A phenylalanine on a short helix of the target, an endonuclease from Rickettsiaceae, sat between the two helices of a 68-residue minibinder and touched both. Nearby, an isoleucine and a pair of tyrosines extended the target's hydrophobic patch, with lysines and arginines around the rim.

Target sequence: MTFFVSCKFMKQPIVYIVTNKKNGILYTGVTSNLIKRVYQHKNDIIRGFSKKYNCKILVFYEIHETMNSVINREKQIKAGSRDKKIKLIEQTNINWDDLYNEIIL

Starting binder: QKEELKKELEKNYDKFDKFMDKSDDIGDELVEAGLAETEGGQAILDALESRADSMMAVIKSLEEAIAQ

All structures here were computed, and each change in affinity reflects how a prediction model rated that mutant's interface, with nothing measured.

The first mutant, D21E on binder helix 1, raised predicted affinity and became the current lead. The aspartate had only rested against the target's K78. Glutamate, one carbon longer, kept that contact, reached the target's Y27 and hydrogen-bonded to both the backbone and side chain of T28. The extra reach probably let the acid find partners that had been too far away.

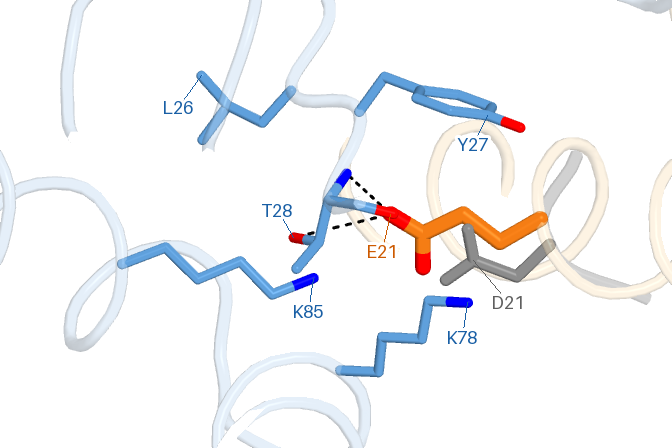
D21E near target L26, Y27, T28, K78 and K85, with the old side chain in gray, the new one in orange and target residues in blue. Dashes in these pictures mark polar contacts in a single prediction; the description keeps to bonds found in a majority of the models.

D28A left predicted affinity about the same and was not kept. Alanine gave up a salt bridge to the target's R47 and made no lasting contact of its own, suggesting that this ion pair contributed little.

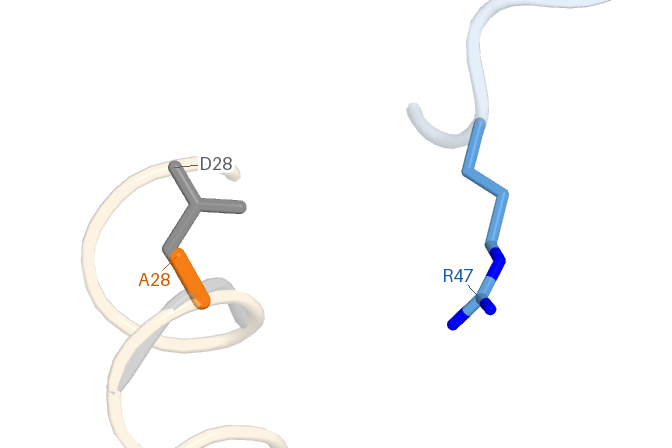
D28A beside target R47.

With F16L, predicted affinity fell sharply. The binder's phenylalanine had spanned the target's I25 and Y53, whereas leucine touched only I25. Binder A52 also lost contact with Y53. Leucine is hydrophobic too, so the size and flat face of the ring were probably what mattered.

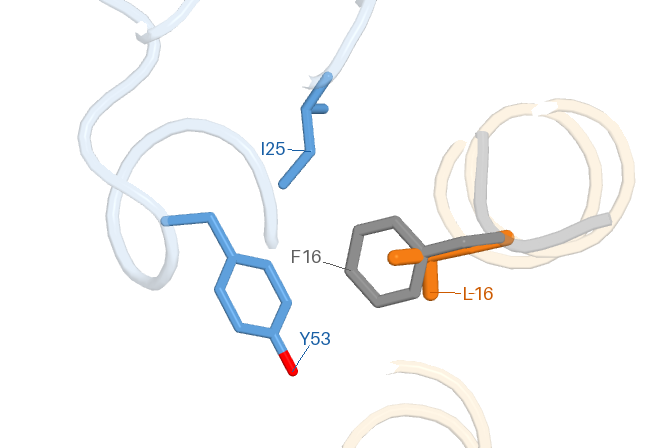
F16L with target I25 and Y53.

The double substitution E49R/E63R, on helix 2, lowered predicted affinity. Binder E49 had formed a salt bridge with the target's K52, and E63 with the target's K21. Both bridges disappeared, and R63 put a positive charge close to K21. A poorer match to the basic rim is a plausible cause, though this mutant could not separate the two substitutions.

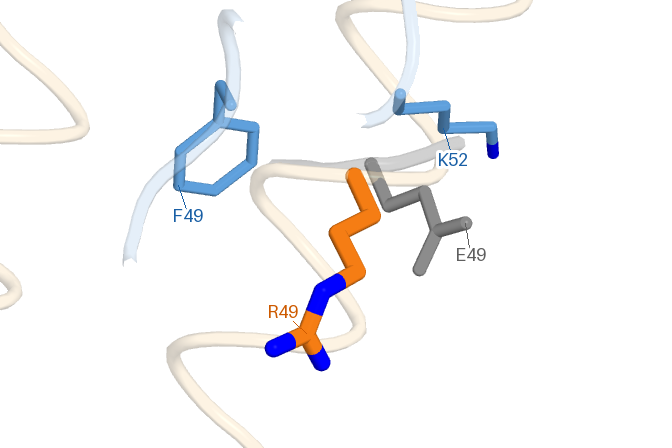
E49R with target F49 and K52.

Predicted affinity rose with M20L/D46A, and both substitutions joined D21E in the current lead. The binder's methionine had lain against target I25, Y27 and F49, and leucine traded I25 for Y53. Its compact, branched shape may suit this aromatic cluster. Binder position 46 had no stable target contact before or after, but alanine favors helices and could have helped indirectly, so the credit belongs to the pair.

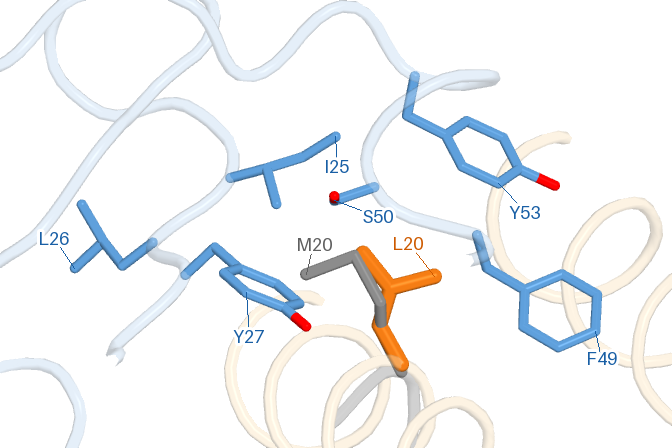
M20L among target I25, L26, Y27, F49, S50 and Y53.

A52N/M56H brought a large fall in predicted affinity. Binder A52 had touched the target's Y53, while asparagine touched F49 instead. Histidine at binder position 56 kept the methionine's contact with Y53 but lost the one with I25, and a backbone hydrogen bond between binder D53 and target Y53 also went. Together, the substitutions put polar groups against a hydrophobic surface, where they probably gained little in return for shedding water.

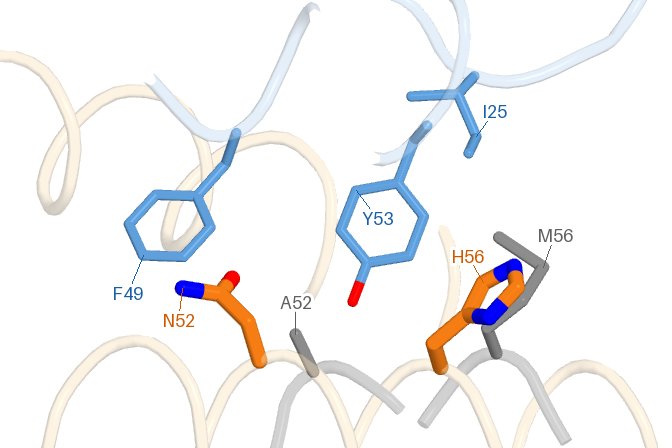
A52N/M56H with target I25, F49 and Y53.

E49K made little difference to predicted affinity, and the current lead stood. The salt bridge to the target's K52 gave way to two lysines side by side, and contact with the target's F49 was lost. Tolerance of a full charge reversal suggests that this bridge was dispensable. It also hints that E63R drove the earlier loss from E49R/E63R, although lysine is an imperfect stand-in for arginine.

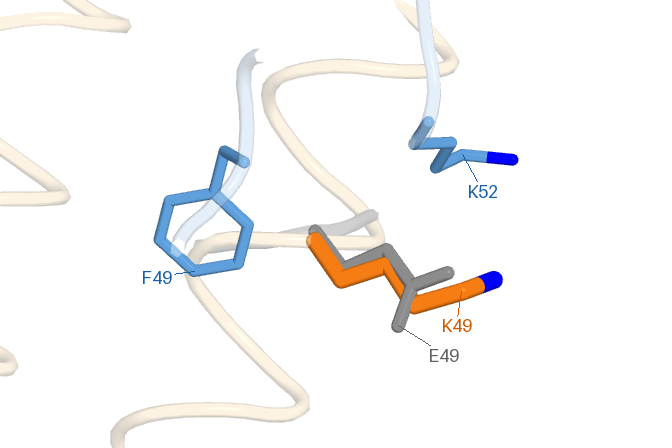
E49K beside target F49 and K52.

Back on helix 1, D24S reduced predicted affinity. The aspartate had nestled against target Y27, G48 and F49, hydrogen-bonding to Y27 and to the backbone of F49. Serine held on only to Y27. A carboxylate is a good partner for exposed backbone amides at the start of a helix, where F49 sits, and the short, neutral serine probably could not fill that role.

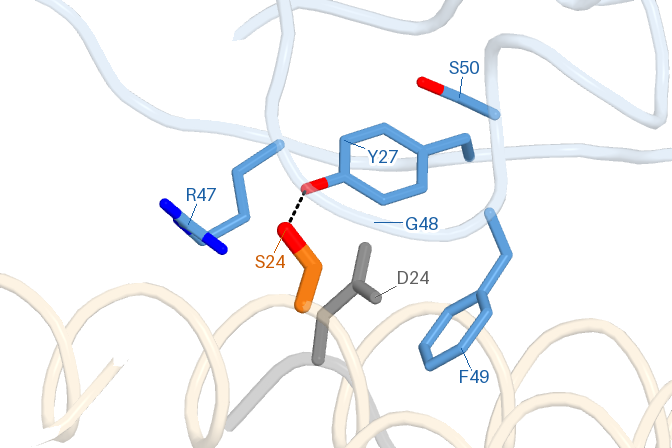
D24S near target Y27, R47, G48, F49 and S50.

Predicted affinity dropped steeply for Y13R/D17W. In the current lead, binder Y13 lay against target G24, I25 and R82, while binder D17 hydrogen-bonded to the backbone of L26 and formed a salt bridge with R82. The mutant could not be placed reliably on the target, so its contacts are unknown. Added positive charge near R82 and a bulky ring in place of a small acid could each have contributed.

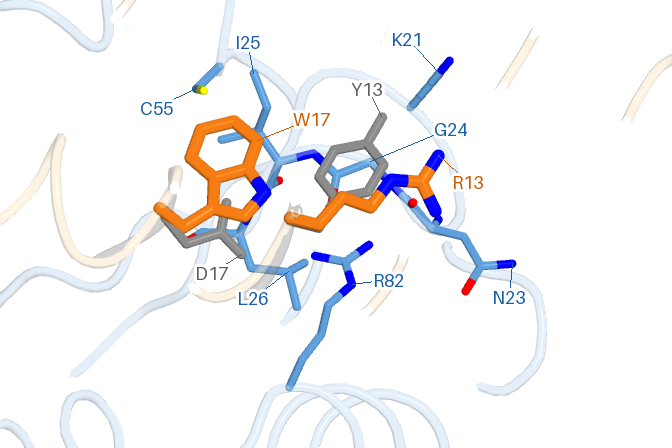
Y13R/D17W laid onto the earlier design's pose, with target K21, N23, G24, I25, L26, C55 and R82.

A52L increased predicted affinity and was carried into the current lead. Where alanine had reached only the target's Y53, leucine touched both Y53 and F49, and binder L45 also came into contact with F49. A larger nonpolar side chain seems to have filled the space beside the two rings, a job for which the polar asparagine tried earlier was less suited.

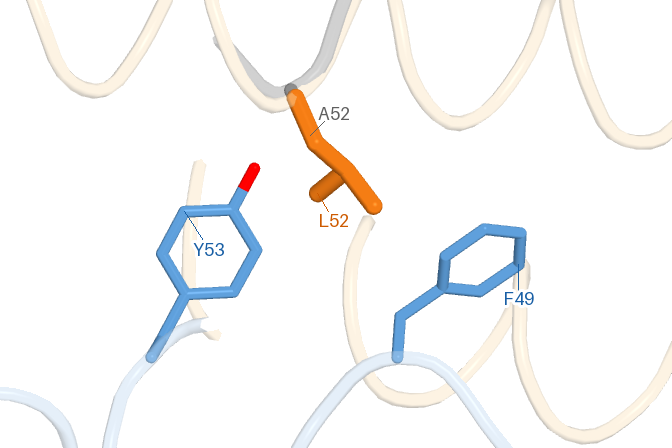
A52L with target F49 and Y53.

D14Y/E21R sent predicted affinity down. Binder D14 had leaned on the target's R82, whereas tyrosine only grazed A79, G80 and R82. Arginine at binder position 21 hydrogen-bonded to the target's Y27, but it lost the bond to the T28 backbone and brought positive charge close to K78. Either substitution, or both, could account for the fall.

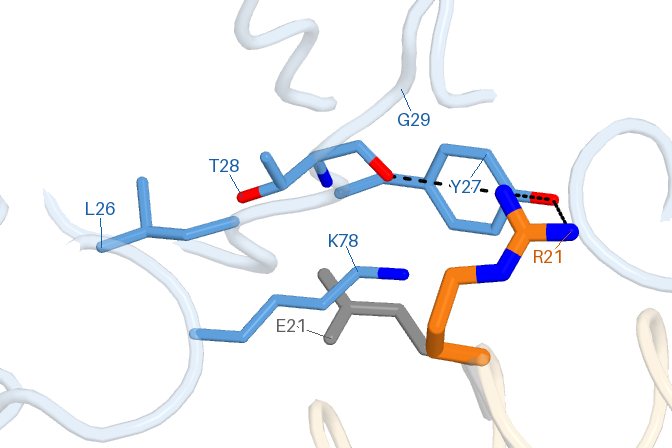
E21R near target L26, Y27, T28, G29 and K78.

The single substitution D17M cut predicted affinity heavily. Methionine touched target I25, L26, R82 and K85, but made neither the aspartate's hydrogen bond to the L26 backbone nor its salt bridge with R82. One helical turn away, binder E21 also lost its hold on target Y27 and T28. Nonpolar contact apparently could not replace the polar interactions that positioned this stretch of helix.

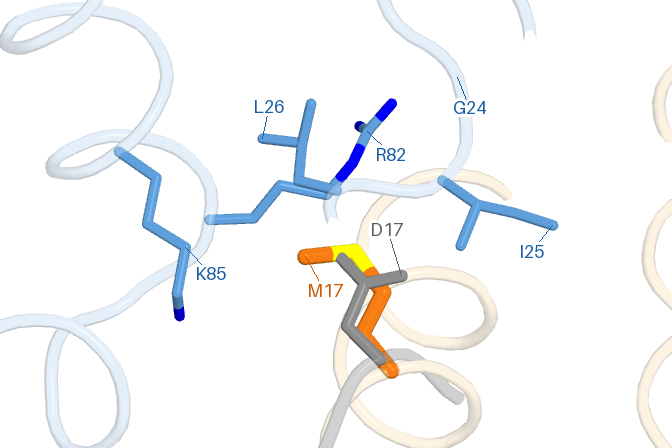
D17M among target G24, I25, L26, R82 and K85.

Predicted affinity fell with Y13N. Asparagine still touched the target's R82 but no longer covered G24 and I25 as the tyrosine had. New contacts elsewhere, including a salt bridge from binder D25 to target K78, did not make up the difference, which suggests that the ring's coverage of this loop mattered.

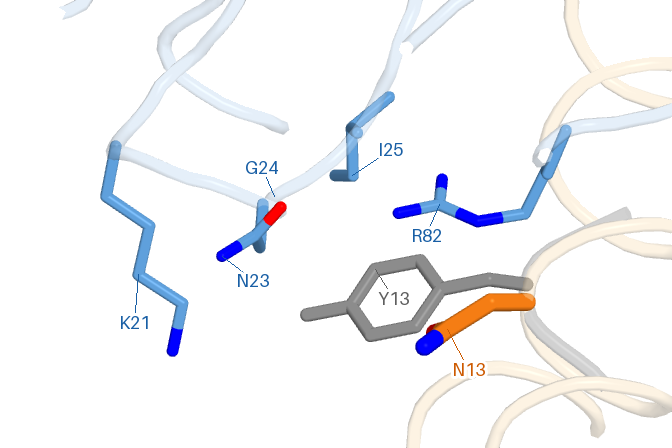
Y13N with target K21, N23, G24, I25 and R82.

For E49D, predicted affinity held roughly steady, and the current lead kept its glutamate. The shorter acid preserved both the contact with target F49 and the salt bridge with K52, consistent with a tolerant position.

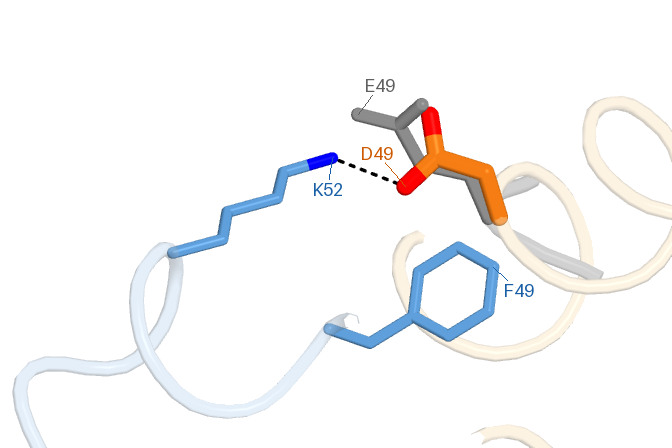
E49D next to target F49 and K52.

E10R scarcely moved predicted affinity and was not adopted. The binder's glutamate had paired with the target's R82, while arginine only brushed R82 and D83. This salt bridge lay at the edge of the interface, where competition from water may have limited its value.

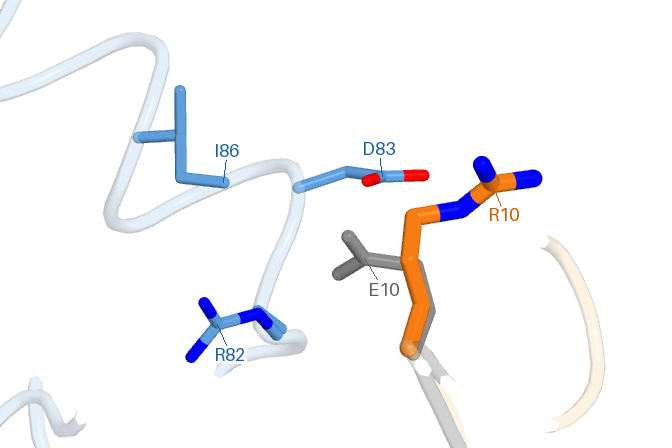
E10R near target R82, D83 and I86.

D17L/E49S produced a steep fall in predicted affinity. Leucine touched the target's L26 but lost the backbone hydrogen bond and the R82 salt bridge, and binder E21 again let go of target Y27 and T28. Serine swapped the salt bridge with target K52 for a hydrogen bond. Neither substitution was tested alone, though the resemblance to D17M and the tolerance at binder position 49 make D17L the likelier cause.

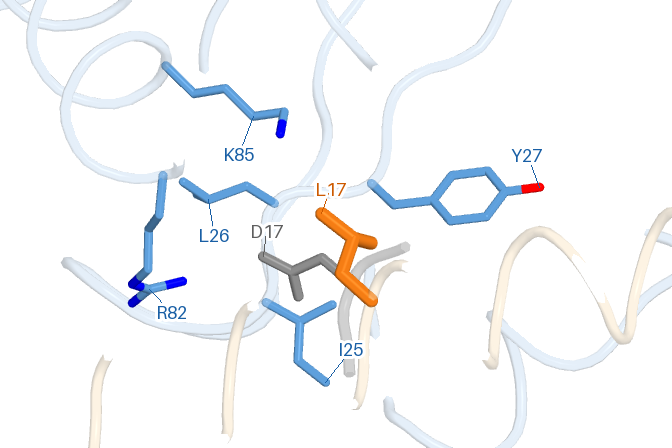
D17L with target I25, L26, Y27, R82 and K85.

The best design overall was M20L/D21E/D46A/A52L, with a confidently modelled interface and a predicted affinity far above that of the starting binder.

Final binder: QKEELKKELEKNYDKFDKFLEKSDDIGDELVEAGLAETEGGQAILAALESRLDSMMAVIKSLEEAIAQ

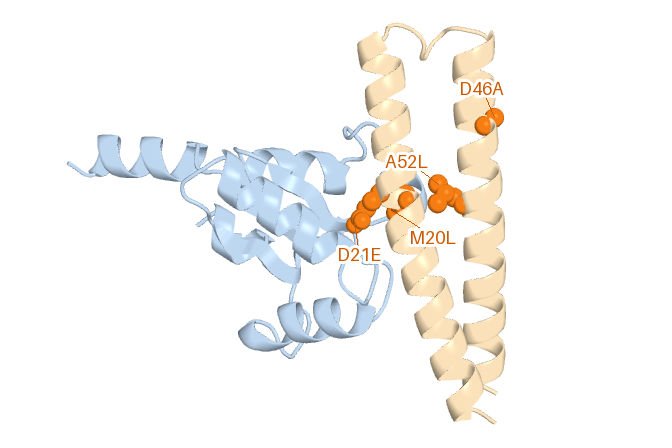
The final complex, with the target in pale blue, the binder in pale orange and side chains that differ from the start as orange spheres.

Against this target, the predictions favor a hydrophobic center flanked by acids that reach the target's backbone. On the binder, that means aromatic rings at 13 and 16 over target I25 and its neighbors, and leucine at 52 against target F49 and Y53. Leucine at 20 and methionine at 56 fit the same pattern, though the evidence for each came from paired substitutions. The favored acids are binder D17, for the target's L26 backbone and R82; E21, for T28; and D24, for Y27 and the F49 backbone.

The binder's outer salt bridges at 10, 28 and 49 appear negotiable, while E63 is safer left acidic. The predictions argue against shrinking the aromatics, putting polar side chains on the hydrophobic patch, and removing the backbone-binding acids, above all D17.